Target, 3-oxoacyl-ACP reductase from Pseudomonadota: MIADIRERWGDIDILVNNSGGPPPAPAQGTDGAVWQQQFSVMVASLIQLTDKLLPAMRSRGWGRIITTTSSGVITPIPGLALSNALRMSLLGWSKTLASEVAGDGVTVNVMVPGRIATDRVSQLDAFKAQRENSSAEAVAEKSRQSIPAGRYGEPQEYGAVAAFLASQPASYITGAVIRVDGGLIGAI

Starting minibinder: MTDVEKALEKLREKGLDLMVAILEEISKKGDIEEVELIDLSPEPDTILIPVEVNKNIDLFKDN

Computed backbone of the complex, before any changes:
């Protein structure tokens, strides 16, 4: 797979990683084999892909590595032990890598979405409404009230931040964890 | 269809709406037609943008 990519495309300038979305799981009692499998698919595979593509970026003196995650990497989300722990591991990796490659003009950053108005978020609101015997509209309104901006973000607003991070003007931004959340995440 | 359009279709089928938004904005601002989508199934999915694509993404394009 990765060797075939290098043969087809040659060198890569911009790498955008999605951290994935494992199933909900408790921290207590989730099978060790599940932890190992999810680490392999969410974390190790992403690191290995980056390792294969990165030397060419360093040699050319330009590259962009962007990893999109979830708010759980800053404020762990109840019920999502796999997501919280495994995505958070990518922050340590991303920060460490950024320091190693900065001298070669490669930037390495993490993006953290808040509540972005996507079909997936609408589905999650509907599931929450069903569990709470409420309406999707009531769930969404309560969510908006908890967001300082008073609204969900638009997908384009999230994408525009990624485009900026991928651009030349972002050359001094590296090792960062960039929140696109309307102020939702209260932790520093 | 361009490589970008094919990749967008795949990302939408998988419900990866934020990756769709990212690719849409990068491709529009960078005038990019060539992209590789790596399906590391079940996850993560990764977008690769080749070197022949100029690094000078125009942040004001289609504002």
């Amino acid at each position: 797979m990765i060797a075939d990519i290098r043969e087809r495309w040659g060198d890569i300038d911009i790498l955008v990683n999605n951290s994935g979305g494992p199933p909900p799981a408790p921290a207590q009692g989730t099978d060790g084999a599940v932890w190992q499998q999810q680490f392999s698919v969410m974390v190790a595979s992403l690191i290995q892909l980056t390792d294969k593509l990165l030397p060419a970026m360093r040699s050319r003196g330009w590259g962009r590595i962007i990893t999109t995650t979830s708010s759980g990497v800053i404020t762990p989300i109840p019920g999502l032990a796999l997501s919280n722990a495994l995505r958070m591991s990518l922050l340590g990796w991303s920060k460490t890598l950024a320091s190693e490659v900065a001298g070669d003009g490669v930037t390495v950053n993490v993006m953290v979405p808040g509540r972005i108005a996507t079909d997936r978020v609408s589905q999650l609101d509907a599931f929450k409404a069903q569990r709470e015997n409420s309406s999707a509209e009531a769930v969404a309104e309560k969510s908006r009230q908890s967001i300082p901006a008073g609204r969900y973000g638009e997908p384009q607003e999230y994408g525009a931040v990624a485009a900026f991070l991928a651009s030349q003007p972002a050359s001094y931004i590296t090792g960062a964890v960039i929140r696109v959340d309307g102020g939702l995440i209260g932790a520093i | 269809m361009t490589d970008v359009e094919k990749a967008l279709e795949k990302l939408r089928e998988k419900g990866l709406d934020l990756m769709v938004a990212i690719l849409e904005e990068i491709s529009k601002k960078g005038d990019i037609e060539e992209v590789e989508l790596i399906d590391l199934s079940p996850e993560p999915d990764t977008i690769l943008i080749p070197v022949e694509v100029n690094k000078n993404i125009d942040l004001f394009k289609d504002n």

All structures and binding effects below were predicted by computation, not measured.

## Step 1: Ile47Arg/Val51Met

In the binder's second strand, Ile47 grazed target Val16, and Val51 grazed target Ile12 and Asp13. Ile47Arg/Val51Met left predicted binding about unchanged, so the starting design remained the parent sequence. The binder adopted a different pose in which neither new residue kept a stable contact.

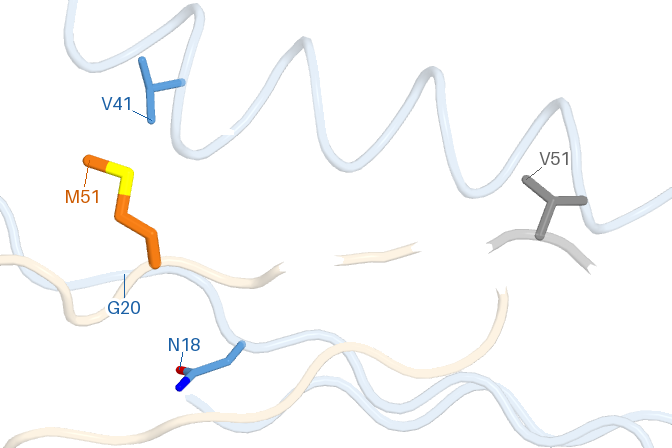
Val51Met near target Asn18, Gly20 and Val41, with the old binder overlaid on the new pose (old side chain gray, new orange, target residues blue). Throughout, dashed lines are the polar contacts of just the one model drawn; a bond that most other predictions lack is treated as absent in the text.

## Step 2: Ile47Val

Ile47Val shortened the side chain that brushed target Val16. It scored level with the parent sequence and was not kept. Val47 lay marginally against target Asn18. Binder Leu59 gained contact with target Pro169, perhaps offsetting lost hydrogen bonds to target Arg120 and Trp9.

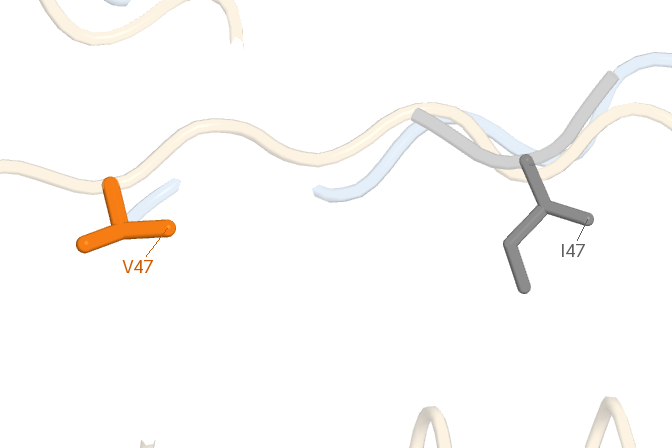
Ile47Val in overlay, with no target residue near enough to draw.

## Step 3: Asp17Glu/Glu25Gln

In the binder's second helix, Asp17 contacted target Thr118 and hydrogen-bonded to the backbone of Asp119 and Arg120, while Glu25 rested on target Gln156, Gly159 and Ala160. The calculation was indifferent to Asp17Glu/Glu25Gln, which was dropped. Glu17 preserved the bonds but remained near the like charge of target Asp119, and Gln25 lost only target Gln156.

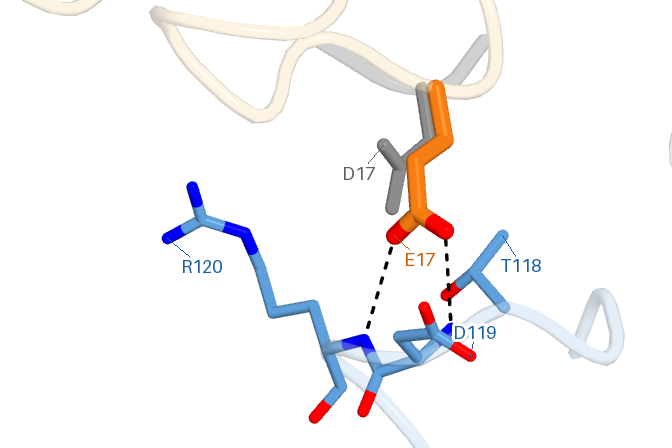
Asp17Glu beside target Thr118, Asp119 and Arg120.

## Step 4: Ile47Tyr

Ile47Tyr placed an aromatic ring at the position skimming target Val16. Predicted binding was similar, and the parent sequence stood. The pose shifted, Tyr47 found no lasting partner, and binder Glu36 lost its salt bridge to target Arg8. Side-chain identity at position 47 appeared to matter little.

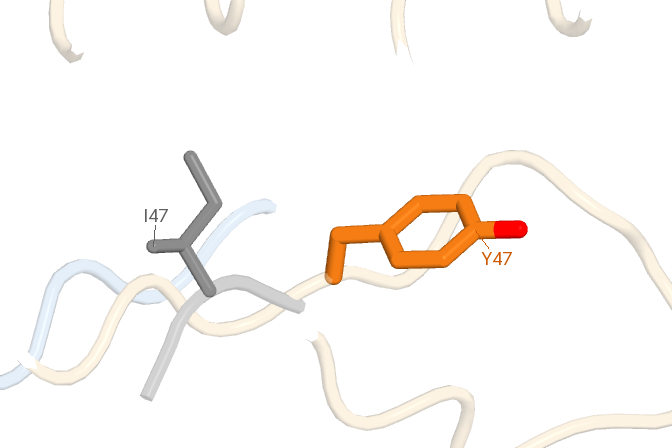
Ile47Tyr in overlay, with no target residue within drawing range.

## Step 5: Val35Pro/Pro42Glu/Ile47Val/Pro50Ala

Binder Pro42 lay against target Val41, while Val35, Ile47 and Pro50 lightly touched target Trp9, Val16 and Ile12, respectively. Mutating all four made no clear difference in silico, and none was retained. Pro35 and Glu42 were disengaged, but Ala50 settled on target Ile12 and the Val47 backbone paired with target Asn18. Gains and losses may have cancelled.

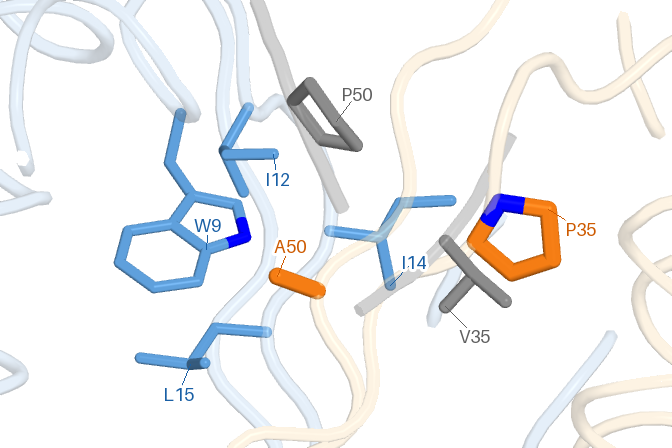
Pro50Ala and Val35Pro in overlay, with target Trp9, Ile12, Ile14 and Leu15.

## Step 6: Pro44Thr

Pro44, in the loop before the binder's second strand, only grazed target Val41. Predicted binding was stronger with Pro44Thr, which entered the parent sequence.

Thr44 formed a backbone hydrogen bond with target Gly21, and the backbones of binder Asp45 and Ile47 bonded to target Asn18. Proline restricts the backbone and lacks an amide hydrogen, so replacing it probably let this segment align with the target chain.

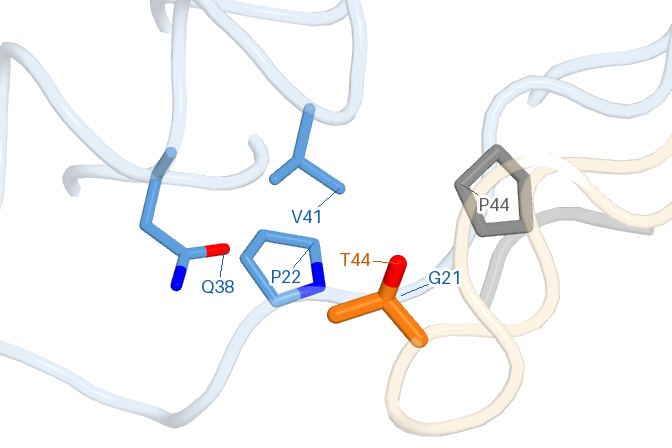
Pro44Thr in overlay, with target Gly21, Pro22, Gln38 and Val41.

## Step 7: Asp17Leu/Glu36Pro/Val51Phe/Leu59Phe

Binder Asp17 bonded to the backbone of target Asp119, Glu36 formed a salt bridge with target Arg8, Val51 paired with target Asp13 and Ile14, and Leu59 touched target Ser167. The quadruple mutant scored far below the parent sequence and was discarded.

Leu17 lost the hydrogen bond and Pro36 the salt bridge, while Phe59 met target Phe164. Phe51 paired with target Asp11 instead, and binder Thr44 lost its bond to target Gly21. Disturbed strand pairing was a plausible cause, although no mutation was isolated.

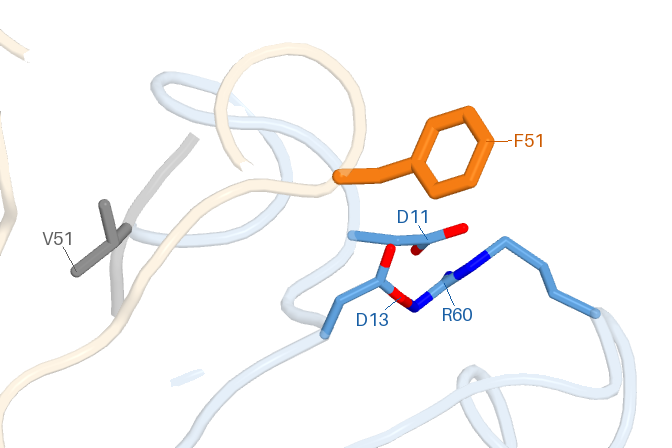
Val51Phe in overlay, with target Asp11, Asp13 and Arg60.

## Step 8: Ile47Val

Ile47Val was tested again, now with the Ile47 backbone bonded to target Asn18. The calculation favored neither version, so isoleucine stayed. Valine kept the same bond, as expected for an interaction made by main-chain atoms.

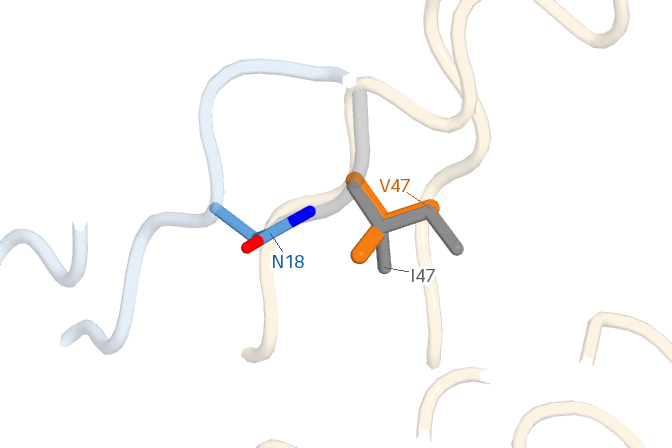
Ile47Val beside target Asn18.

## Step 9: Ala7Val/Val51Ile

Ala7, in the binder's first helix, had no persistent target contact. Val51 paired with the backbone of target Asp13 and Ile14 and leaned on Ile14. Ala7Val/Val51Ile outperformed the parent sequence in silico and was carried forward.

Ile51 kept the same partners, and Val7 stayed off the interface. Isoleucine may have filled the space beside target Ile14 more fully, but the contacts did not explain the gain or reveal which mutation supplied it.

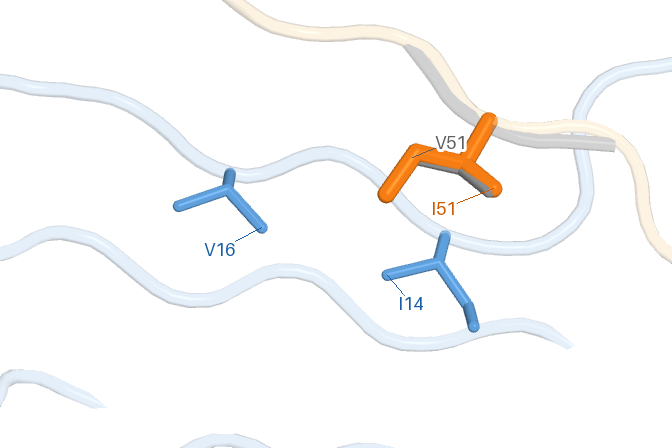
Val51Ile with target Ile14 and Val16.

## Step 10: Leu16His/Leu48Phe/Val53Ile/Phe60Met

Binder Leu16 brushed target Asn18, and Leu48 sat among target Leu15, Asn17, Leu46 and Leu49. The Val53 backbone bonded to target Asp13, while Phe60 covered target Ile14, Ala166 and Ser167. The calculation strongly disfavored these four mutations, and they were rejected.

In a shifted pose, His16 hydrogen-bonded to target Asn18 and Phe48 reached target Ile12 and Leu53. However, Ile53 lost its bond and Met60 disengaged. Added bulk at position 48 or loss of the ring at 60 could have contributed.

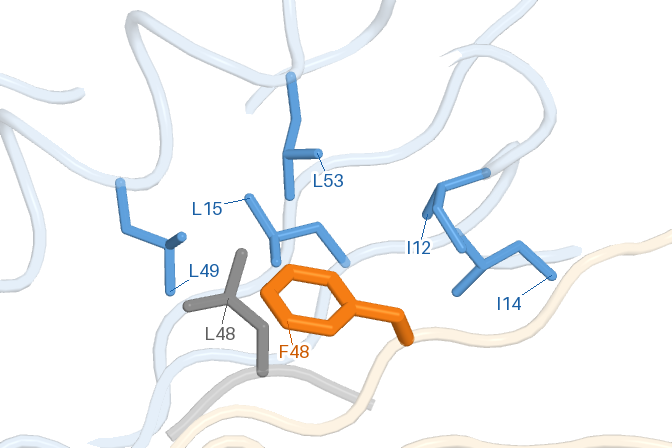
Leu48Phe in overlay, with target Ile12, Ile14, Leu15, Leu49 and Leu53.

## Step 11: Leu16Phe/Glu25Gln/Pro50Ala/Val53Ser

Binder Leu16 skimmed target Asn18, Glu25 lay on target Gly159 and Ala160, Pro50 on target Ile12 and Leu15, and Val53 on target Asp13. With all four mutated, predicted binding was weaker, and the parent sequence was retained.

Gln25 added target Gln156 and Ser53 gained a hydrogen bond to target Asp13, but Phe16 had no stable partner and Ala50 lost target Leu15. Reduced nonpolar packing may have mattered, though Pro50Ala had been tolerated in step 5.

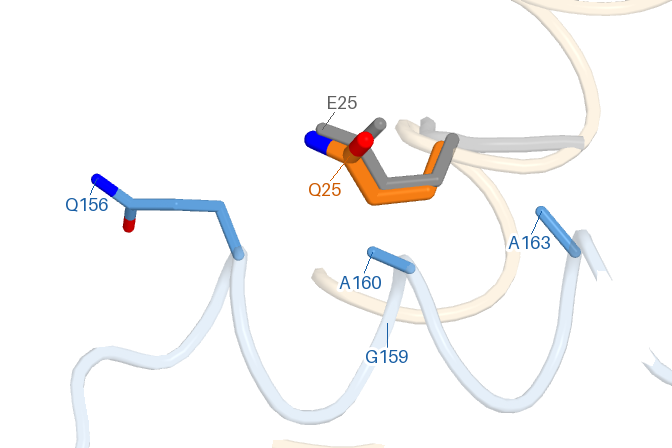
Glu25Gln with target Gln156, Gly159, Ala160 and Ala163.

## Step 12: Asp17Glu/Leu48Ala/Ile57Val/Asp62Asn

Binder Asp17 engaged target Thr118 and Asp119, and Leu48 contacted target Leu15, Asn17, Leu46 and Leu49. The binder's loop residues Ile57 and Asp62 had no regular target partners. This combination was superior by the score and became the parent sequence.

Glu17 kept its hydrogen bond and added packing against target Asp119, Ala48 made only light contacts, Val57 remained free, and Asn62 grazed target Gln168. Binder Thr44 and Thr46 gained contacts with target Gly20, and Thr46 also met target Leu46. The smaller residue at 48 possibly let the strand settle closer, but it was not tested alone.

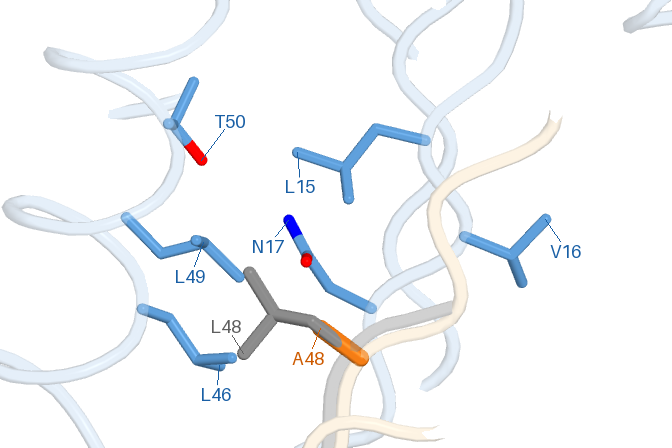
Leu48Ala with target Leu15, Val16, Asn17, Leu46, Leu49 and Thr50.

## Step 13: Met19Tyr/Asp45Tyr/Ile49Arg/Asn62Ser

Binder Met19 rested on target Val16 and Asn18, and Asn62 brushed target Gln168. The Asp45 and Ile49 backbones bonded to target Asn18 and Val16, respectively. The mutant underperformed by a wide margin in silico and was set aside.

The pose moved. Tyr19 gained contact with target Thr68 and a bond to Asn18, but Tyr45, Arg49 and Ser62 were detached, and binder Thr44 lost its bond to target Gly21. New bulk or charge near the nonpolar target Val16 may have pried the strand away.

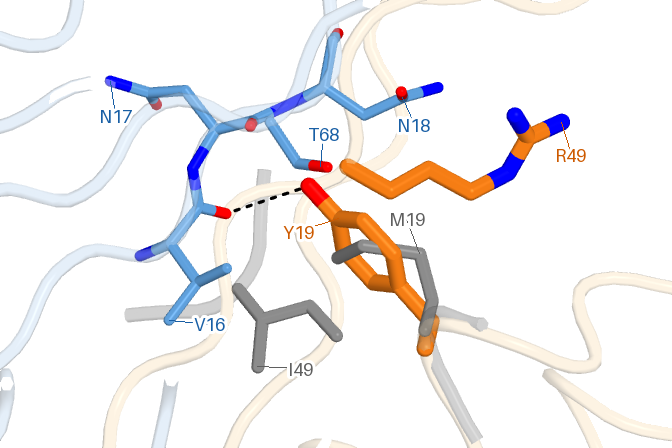
Met19Tyr and Ile49Arg in overlay, with target Val16, Asn17, Asn18 and Thr68.

## Step 14: Ser41Asp

Ser41Asp added a negative charge where the binder's first strand met target Val41. Predicted binding hardly moved, and serine was kept. Asp41 made the same contact, apparently without a partner for its charge.

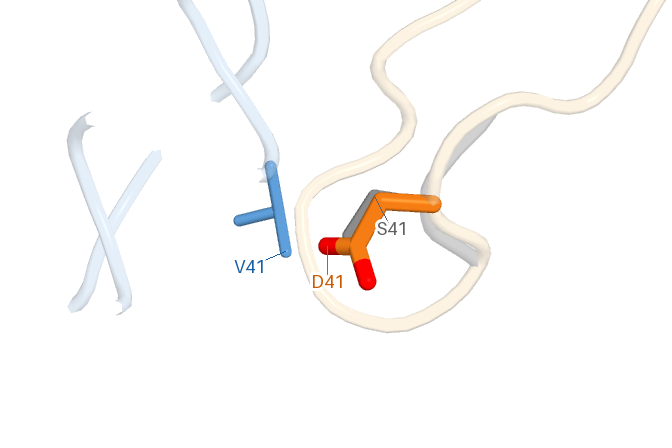
Ser41Asp beside target Val41.

## Step 15: Ile47Val

Ile47Val trimmed a residue that now both paired with and leaned against target Asn18. It scored on a par with the parent sequence and was not adopted. Val47 lost the packing but held the backbone bond, suggesting that the extra methyl group was dispensable.

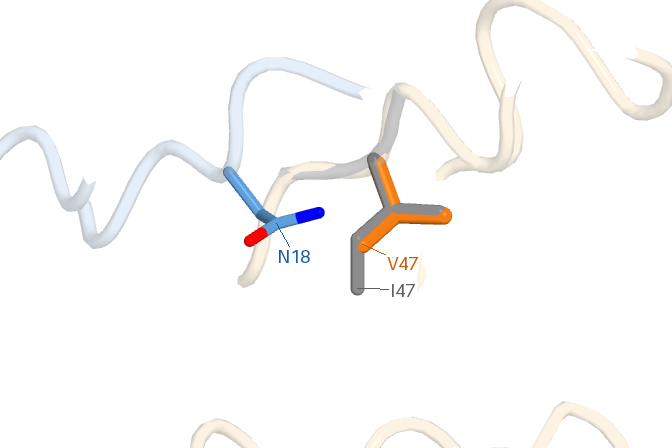
Ile47Val next to target Asn18.

## What the predictions favored

The best design came from step 12, carried Ala7Val/Asp17Glu/Pro44Thr/Leu48Ala/Val51Ile/Ile57Val/Asp62Asn, and scored far above the start, with a confidently predicted interface.

Final sequence: MTDVEKVLEKLREKGLELMVAILEEISKKGDIEEVELIDLSPETDTIAIPIEVNKNVDLFKNN

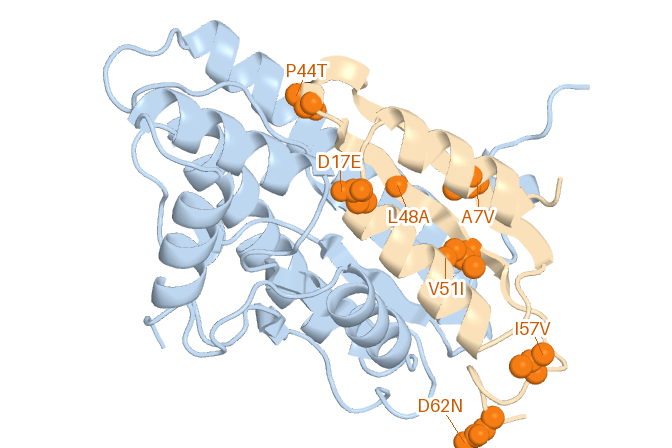
The final complex, with the target pale blue, the binder pale orange and mutated side chains as orange spheres.

The predictions favored a binder whose residues 44–53 ran along target Asp13 to Gly21, held by backbone hydrogen bonds. Threonine in place of proline at 44 was the only gain traced to a single mutation. Alanine at 48 and isoleucine at 51 belonged to favored combinations, whereas position 47 was permissive.

Around this strand, the best model placed nonpolar binder residues Leu18, Met19, Ile22 and Ile26 against a target surface including Ile14, Val16, Ile116, Tyr158 and Ala162, with binder Phe60 over target Ile14 and Ala166. Acidic side chains at binder positions 17 and 36 engaged the target's Asp119 backbone and Arg8, respectively.

The calculation most disfavored combinations that brought aromatic residues to binder positions 45, 48 or 51, arginine to 49, or methionine to 60. None was tested alone, but each of those combinations disturbed the strand's backbone hydrogen bonds, and new contacts elsewhere did not compensate.